# Interface changes in a nanobody modelled against a clostridial esterase

Target, an esterase from Clostridia (possibly one domain): MNSKIYEGASSIIEAQWENHKVIIYLPPSWNKKGSRVYPAVLVQDGDQALKAVTPVLSELEELWSKEKGREFVLVMICPLDRLSEYTPWSAHAMSSRFPDFKGGGNEYLASLETKLLPWLSNNYKVDQENVSLLGYSLGGLISVYALTIQNCWRHVAGICSSFWYDGWMSWIESKNISKDLISLCVHYGTGEGKGKSGPMERAAEYAEKTGELLSQRLPGKVTVTKDDGGHHSFAGQRYRNGLLWLNEQLGIS

Starting nanobody, numbered sequentially rather than by an antibody scheme: QVQLQESGGGLVQAGGSLRLSCAASGSTSGIVMMGWYRQAPGKQRELLASILIGGSTDYADSVKDRFTISRDNAKNTVYLQINSLKPEDTAVYYCNSFVIYGPGNVKDYWGQGTQVTVSS

The two are predicted to dock like this:
């Protein structure tokens, strides 16, 4: 069932794709009866994404009115079982406050590629050959992980991605990255992990190493950026910078 | 403008429960999401649960099985049922409403907070 969150020149709607709630932003030129198709950006953690993305939309629309970047459909996907869908394999929980990670990421990513992309193409005029990913924390982890098992993503922005995840460094050191990827942004805070115990204590180190490795394997395609915050610092600005980066990449291609 | 008033906090023994309420008043027709946050001393404010205008809910991973957000639209009131409380749940709990007036024209409104203290 669809409900309208906002409608003006552009619109934001709540929809359901299978059992997932999705929040969809349609850019100002979007018209149900028109023939134009649009790139799309899929954003993990839909409810949090809505709050972080919405402040940026006027800046994007102003850029598009000046022919800077390229209009896109933005799809904010709410997870059903985040600790399963955003993890590539099972692992023990980091603390007693959390369930164990169930590692349902392969099925989740397959459903995005084989089911969500056609659904967006059929219903929202999305060019399913021009879809990008944006994710934060575990959402960043699963978005970058997608590049090791799929070839359908054009641009990926991983923000404060959970590269401390058990087995991640071994995985990424050994795996080929999608040749169809055009560009990747890895952003992290140098303060991530401070005051934590276990693998999370080294979160910033793992992010730095992942960024270096990917830059070496994908020359000219990887942007690595950092700030001095912790995991949750500057979240609004981090989302803004990720979206502006994606807009720039989509305007080039 | 939206005004938010939390209630229902207090002192409770570990293992106990509380029900927090948040009454919204003022220009409430534009609210698209309400949520509950908490902030312990020396820590960042963290999102616990949210509810969209369409009724869909979302929860932080750390509280998913213990906390329940619900809404009474007739009263413009959102509730947080907090069960199986632990000393680490001690914090000030804040209600939030999120209003979208247009692209890039958004506003967060916050209540003054209600203290929850969980004794061992």
């Amino acid at each position: 069932m669809n409900s309208k969150i906002y409608e003006g020149a552009s619109s934001i709607i709540e929809a359901q794709w299978e059992n997932h709630k999705v929040i969809i932003y349609l850019p100002p030129s979007w018209n149900k009866k028109g023939s134009r198709v649009y790139p799309a950006v899929l954003v993990q953690d839909g409810d949090q994404a809505l709050k972080a993305v919405t402040p940026v939309l006027s800046e994007l629309e102003e850029l598009w009115s000046k022919e800077k970047g390229r209009e896109f459909v933005l799809v904010m996907i709410c997870p059903l079982d985040r600790l399963s869908e955003y993890t590539p394999w099972s692992a023990h929980a980091m603390s007693s406050r959390f369930p164990d990670f169930k590692g349902g990421g392969n099925e989740y990513l397959a459903s995005l590629e084989t089911k969500l992309l056609p659904w967006l193409s059929n219903n929202y005029k999305v060019d399913q050959e021009n879809v990008s990913l944006l994710g934060y924390s575990l959402g960043g982890l699963i978005s970058v992980y997608a590049l090791t098992i799929q070839n359908c993503w054009r641009h990926v922005a991983g923000i404060c991605s959970s590269f401390w995840y058990d087995g991640w460094m071994s995985w990424i050191e050994s795996k080929n990255i999608s040749k169809d990827l055009i560009s990747l942004c890895v952003h992290y805070g140098t303060g991530e992990g401070k005051g934590k115990s276990g693998p999370m204590e080294r979160a910033a180190e793992y992010a730095e190493k992942t960024g270096e490795l990917l830059s070496q394997r994908l020359p000219g395609k990887v942007t690595v950026t950092k700030d001095d915050g912790g995991h949750h610092s500057f979240a609004g600005q981090r989302y803004r910078n990720g979206l502006l980066w994606l807009n720039e990449q989509l305007g080039i291609s | 403008q939206v005004q938010l008033q939390e209630s229902g906090g207090g002192l409770v023994q570990a293992g106990g429960s509380l029900r927090l309420s948040c009454a919204a008043s003022g220009s409430t027709s534009g609210i698209v999401m309400m949520g509950w946050y908490r902030q312990a001393p020396g820590k960042q404010r963290e999102l616990l649960a949210s509810i969209l205008i369409g009724g869909s809910t979302d929860y932080a991973d750390s509280v998913k099985d213990r906390f329940t957000i619900s809404r009474d639209n007739a009263k413009n009131t959102v509730y947080l049922q907090i069960n199986s409380l632990k000393p680490e749940d001690t914090a000030v709990y804040y209600c939030n409403s999120f209003v979208i007036y247009g692209p890039g024209n958004v506003k967060d409104y916050w209540g003054q907070g209600t203290q929850v203290t969980v004794s061992s």

The starting site centred on the target's helical residues D47, K51 and T54, flanked by strand residues I5, Y6, E14, K21 and I23. All three binder CDRs and part of the framework contacted the target. Every structure and outcome here was computed by a prediction model, not measured in a laboratory. Each step was compared with the template, the best design up to that point.

## Step 1: S to L at position 56, F to Y at position 98

Predicted affinity fell sharply. In the template, CDR2 residue S56 hydrogen-bonded to target E14, and CDR3 residue F98 rested against target K51. The variant could not be placed reliably, so neither change could be singled out.

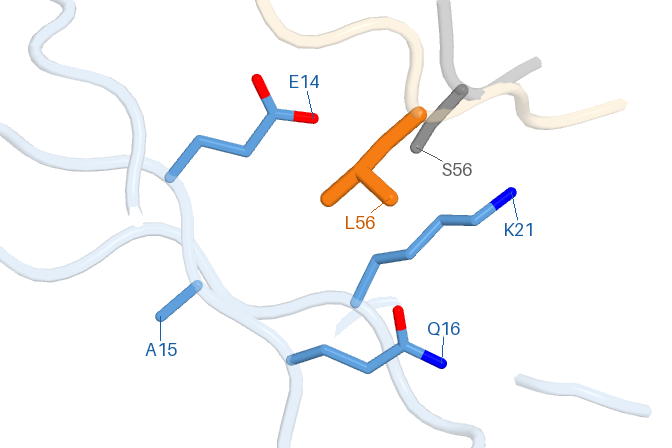
S to L at position 56 near target E14 and K21, with the old side chain gray, the new one orange and target residues blue. Each close-up shows one of several predicted models, with close polar atoms joined by dashes; only those that persist from model to model count as bonds in the text.

## Step 2: S to A at position 50, D to V at position 108

The variant was predicted to bind much worse. Alanine removed the CDR2 hydroxyl that bonded to target D47, and valine removed the CDR3 charge paired with target K51. Either loss might explain why no dependable pose emerged.

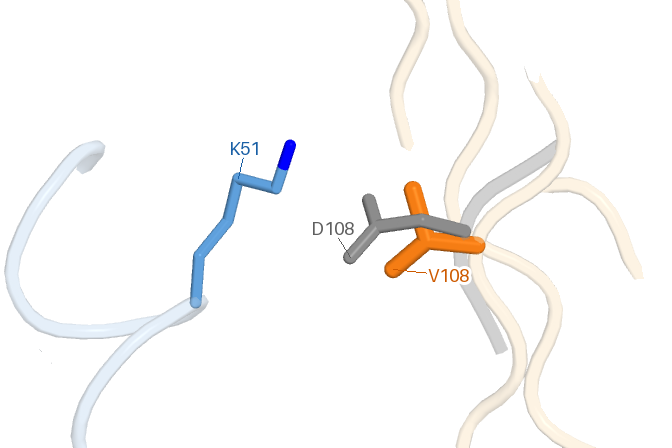
D to V at position 108, overlaid on the template's pose beside target K51.

## Step 3: G to N at position 104

This change alone made the modelled interaction far weaker. Binder G104, in CDR3, had formed a backbone-to-backbone hydrogen bond with target T54. Asparagine may have disturbed that close approach, but its placement was too uncertain to tell.

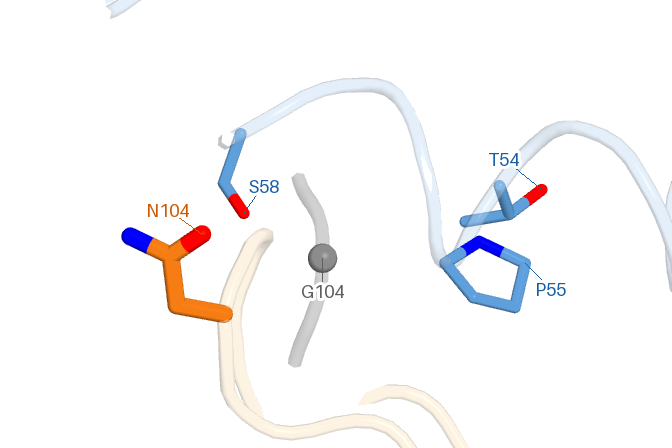
G to N at position 104, overlaid on the template's pose near target T54, P55 and S58.

## Step 4: M to R at position 33, Y to M at position 101, G to M at position 102

Predicted affinity was much lower. Binder M33, in CDR1, had lain against target D47 and K51, while positions 101 and 102 only grazed target Y6. Arginine might have been repelled by K51, although no trustworthy pose was available to check.

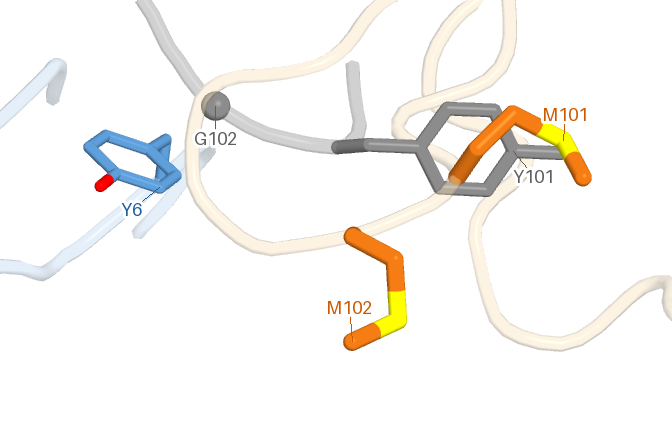
Y to M at position 101 and G to M at position 102, overlaid on the template's pose beside target Y6.

## Step 5: D to N at position 58, D to I at position 108

The modelled interaction weakened greatly, leaving no credible pose. Asparagine removed a CDR2 negative charge close to target D47, which should have eased repulsion. Isoleucine, however, could not keep the salt bridge to target K51, plausibly the costlier effect.

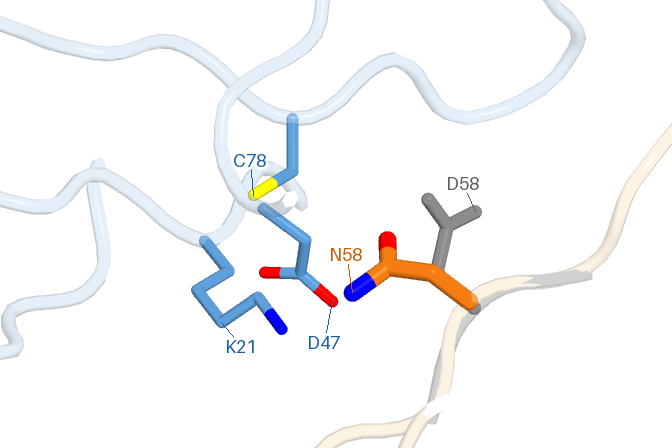
D to N at position 58, overlaid on the template's pose near target K21, D47 and C78.

## Step 6: L to Q at position 52, G to H at position 102, P to R at position 103

This combination was predicted to bind far worse and had no settled orientation. Binder L52 had contacted target E14, K21 and I23, and binder P103 had covered target Y6, L57, S58 and E61. Polar replacements may have spoiled either patch, and the histidine added bulk near Y6.

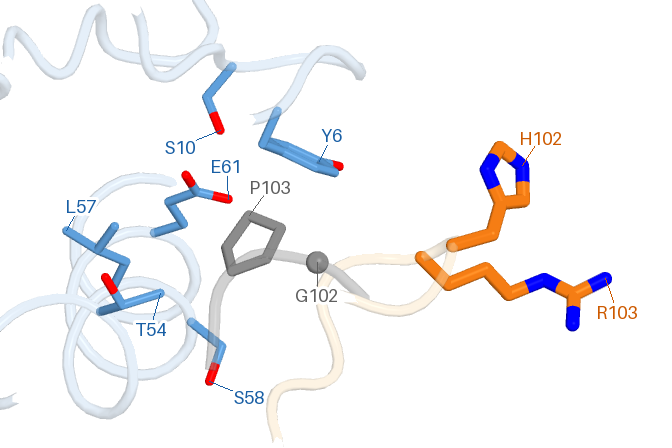
G to H at position 102 and P to R at position 103, overlaid on the template's pose near target Y6, L57 and E61.

## Step 7: G to N at position 30, D to S at position 58

Predicted affinity rose, and this design became the template. Serine hydrogen-bonded to target D47, where aspartate had set like charges together, although binder M33 lost contact with D47. Position 30, in CDR1, made no stable contact before or after, so the serine was the likelier contributor.

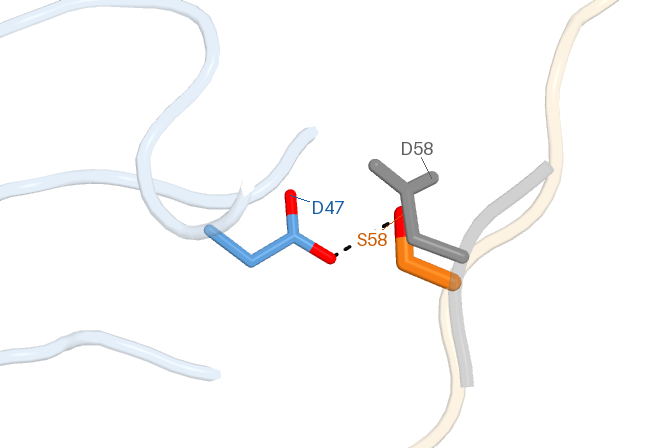
D to S at position 58 beside target D47.

## Step 8: G to L at position 104

The modelled interaction got stronger, and the change was kept. The backbone hydrogen bond moved from target T54 to Y6, and leucine covered target Y6, L57 and S58, taking over from binder P103. This partly nonpolar patch apparently suited leucine better than the similarly sized, polar asparagine tried on the earlier template.

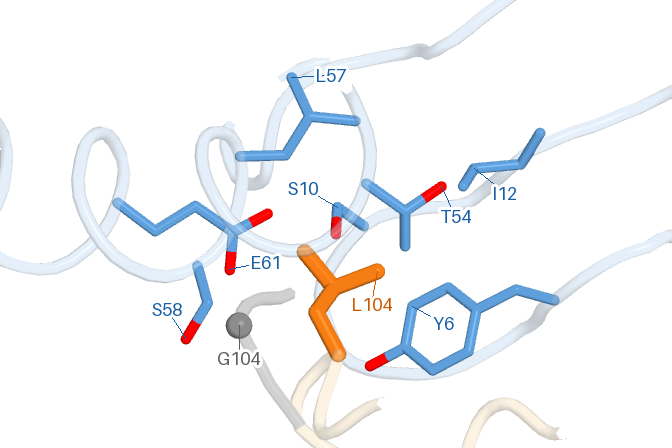
G to L at position 104, with the old binder overlaid on the new pose near target Y6, L57 and S58.

## Step 9: L to M at position 52, S to L at position 56

The pair was predicted to bind better and was carried forward. Binder L52 had by then contacted only target I23, whereas the more flexible methionine also reached I5, E14 and K21. Binder L56 bonded to E14 through its backbone and extended serine's contact with K21 to E14 and A15. Broader coverage of the strands probably outweighed the lost salt bridge between binder D61 and target R82.

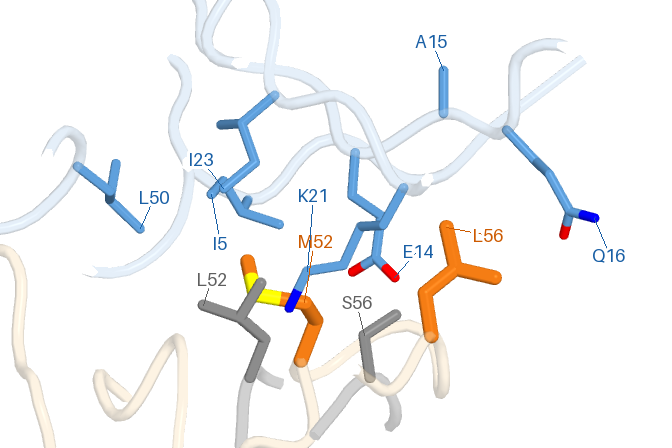
L to M at position 52 and S to L at position 56 against target I5, E14, A15, K21 and I23.

## Step 10: L to F at position 56, I to T at position 100

Predicted affinity dropped steeply, and the pose became uncertain. Phenylalanine may have been too bulky for leucine's place by target E14, A15 and K21. Threonine also offered less nonpolar surface where CDR3 residue I100 had met target Y6 and T54.

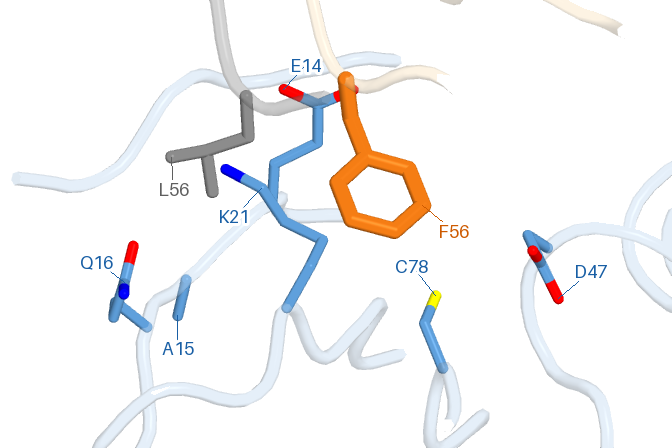
L to F at position 56 near target E14, A15 and K21.

## Step 11: F to Y at position 98, G to T at position 102

The modelled interaction became much weaker. Tyrosine kept phenylalanine's contacts with target L50 and K51, but threonine lost the backbone hydrogen bond that G102 had by then formed with target Y6. Binder M33 and L47 also left target D47. Tyrosine had featured in step 1 too, so either change could have been responsible.

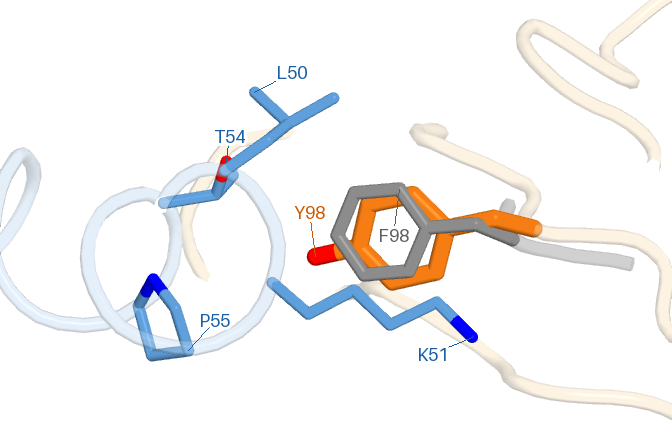
F to Y at position 98 beside target L50 and K51.

## Step 12: N to G at position 30, L to S at position 56

These reversions lowered predicted affinity. Serine still hydrogen-bonded to target E14 and touched K21, but lacked leucine's packing against E14 and A15. Position 30 again made no lasting contact, suggesting that the leucine mattered more.

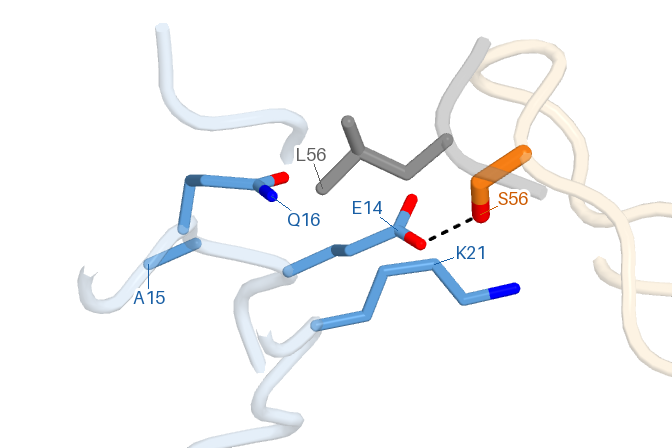
L to S at position 56 near target E14, A15 and K21.

## Step 13: L to S at position 56, F to Q at position 98, L to G at position 104

Predicted affinity was far lower, with no reliable placement. The changes stripped nonpolar side chains from the target's strands, from its L50 and K51, and from its Y6 and L57 patch. Their separate costs could not be resolved.

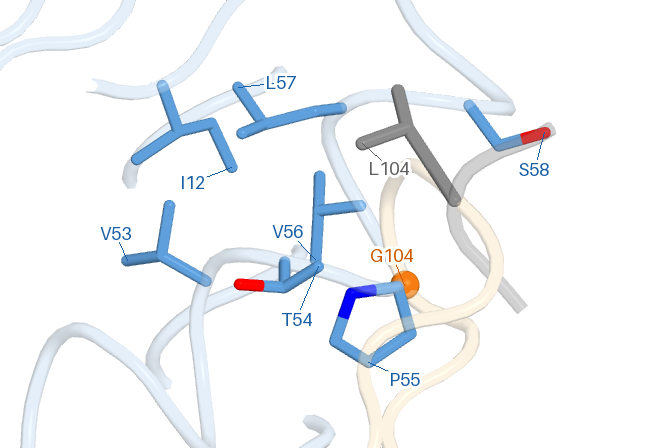
L to G at position 104, overlaid on the template's pose near target T54, L57 and S58.

## Step 14: G to I at position 54, L to H at position 56

The design was predicted to bind much worse. Both CDR2 positions lost their backbone hydrogen bonds to target E14. Isoleucine merely leaned on E14, while histidine lay against target K21, D47 and C78. Its new hydrogen bond to D47 apparently did not compensate.

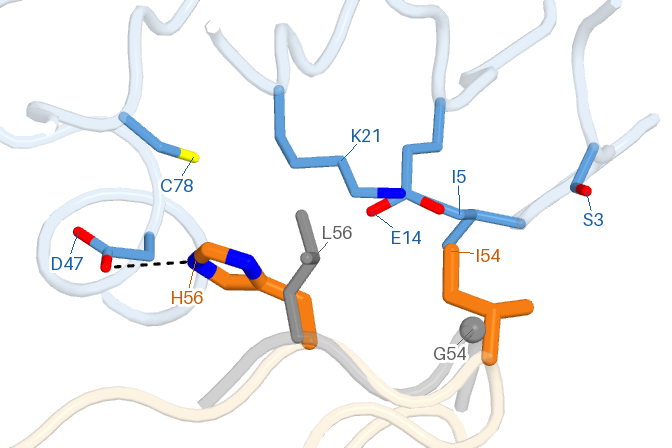
G to I at position 54 and L to H at position 56, with the old binder overlaid on the new pose near target E14, K21 and D47.

## Step 15: M to Y at position 52, T to W at position 57

Predicted affinity fell a long way. Binder M52 had fitted among target I5, E14, K21 and I23, while binder T57 only brushed K21. The aromatic rings may have crowded CDR2, though the pose was too doubtful to show this.

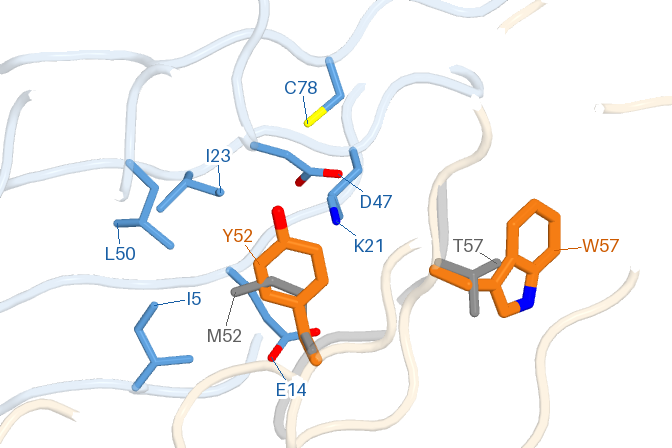
M to Y at position 52 and T to W at position 57, overlaid on the template's pose near target E14, K21 and I23.

## Step 16: I to L at position 53, G to Y at position 102

The modelled interaction was far weaker. Leucine preserved the CDR2 contact with target I5, but tyrosine traded the backbone hydrogen bond to target Y6 for contact with G8. Binder M33 and L47 lost target D47, and binder S50 lost its bond to target K21, suggesting a wider disturbance.

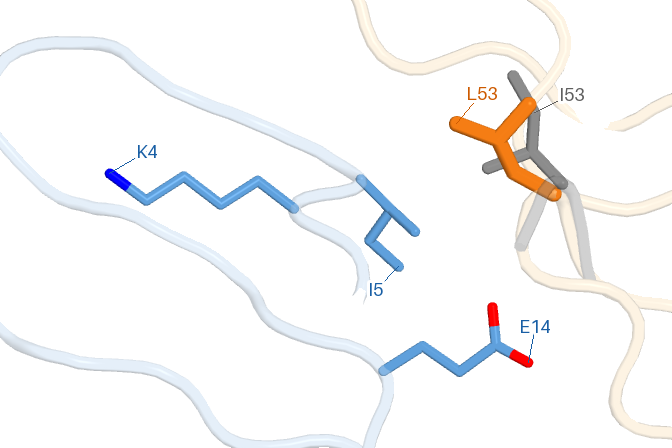
I to L at position 53 near target K4, I5 and E14.

## Step 17: I to S at position 53, P to G at position 103, V to P at position 106

Predicted affinity was higher, and all three changes were retained. Glycine formed a backbone hydrogen bond to target Y6, which P103 had only skimmed. Proline kept valine's contacts with target T54 and P55 and may have stiffened CDR3. Serine largely gave up isoleucine's contact with target I5. No variant separated these effects.

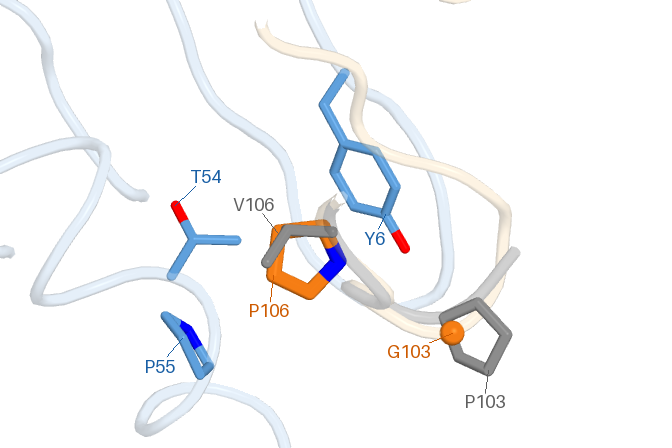
P to G at position 103 and V to P at position 106 near target Y6, T54 and P55.

## The final design

Step 17 gave the best design, with a confidently modelled interface and much higher predicted affinity than the start.

Final sequence: QVQLQESGGGLVQAGGSLRLSCAASGSTSNIVMMGWYRQAPGKQRELLASIMSGGLTSYADSVKDRFTISRDNAKNTVYLQINSLKPEDTAVYYCNSFVIYGGLNPKDYWGQGTQVTVSS

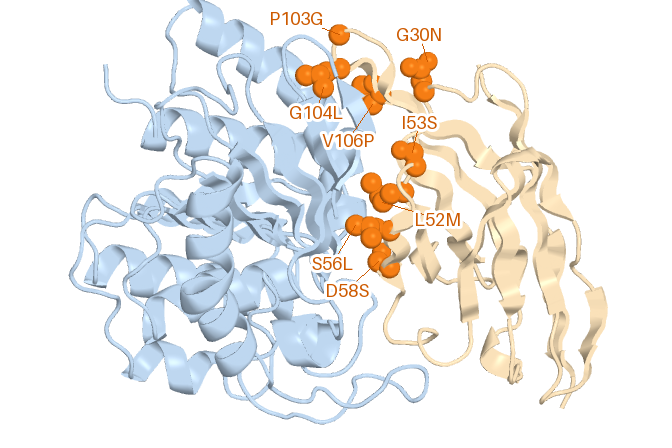
The final complex, with the target pale blue, the binder pale orange and side chains differing from the start as orange spheres.

## What the target wants from a binder

Around target D47, the predictions favored small hydroxyl side chains at binder positions 50 and 58. Target K51 was held by hydrogen bonds from binder Y37 and N96, a salt bridge from D108, and packing from M33 and F98.

On the target's strands, they favored methionine at binder position 52, leucine at 56 and glycine at 54, with the CDR2 backbone bonding to E14. Around target Y6, T54 and L57, they favored nonpolar I100, L104 and P106, with glycines at 102 and 103. Leucine at 104 was the only gain isolated by a single change.

The predictions argued against asparagine at 104. Less certainly, because these came with other changes, they disfavored a negative charge beside target D47, losing the one at binder position 108, replacing F98 or G102, and putting rings at 52, 56 or 57.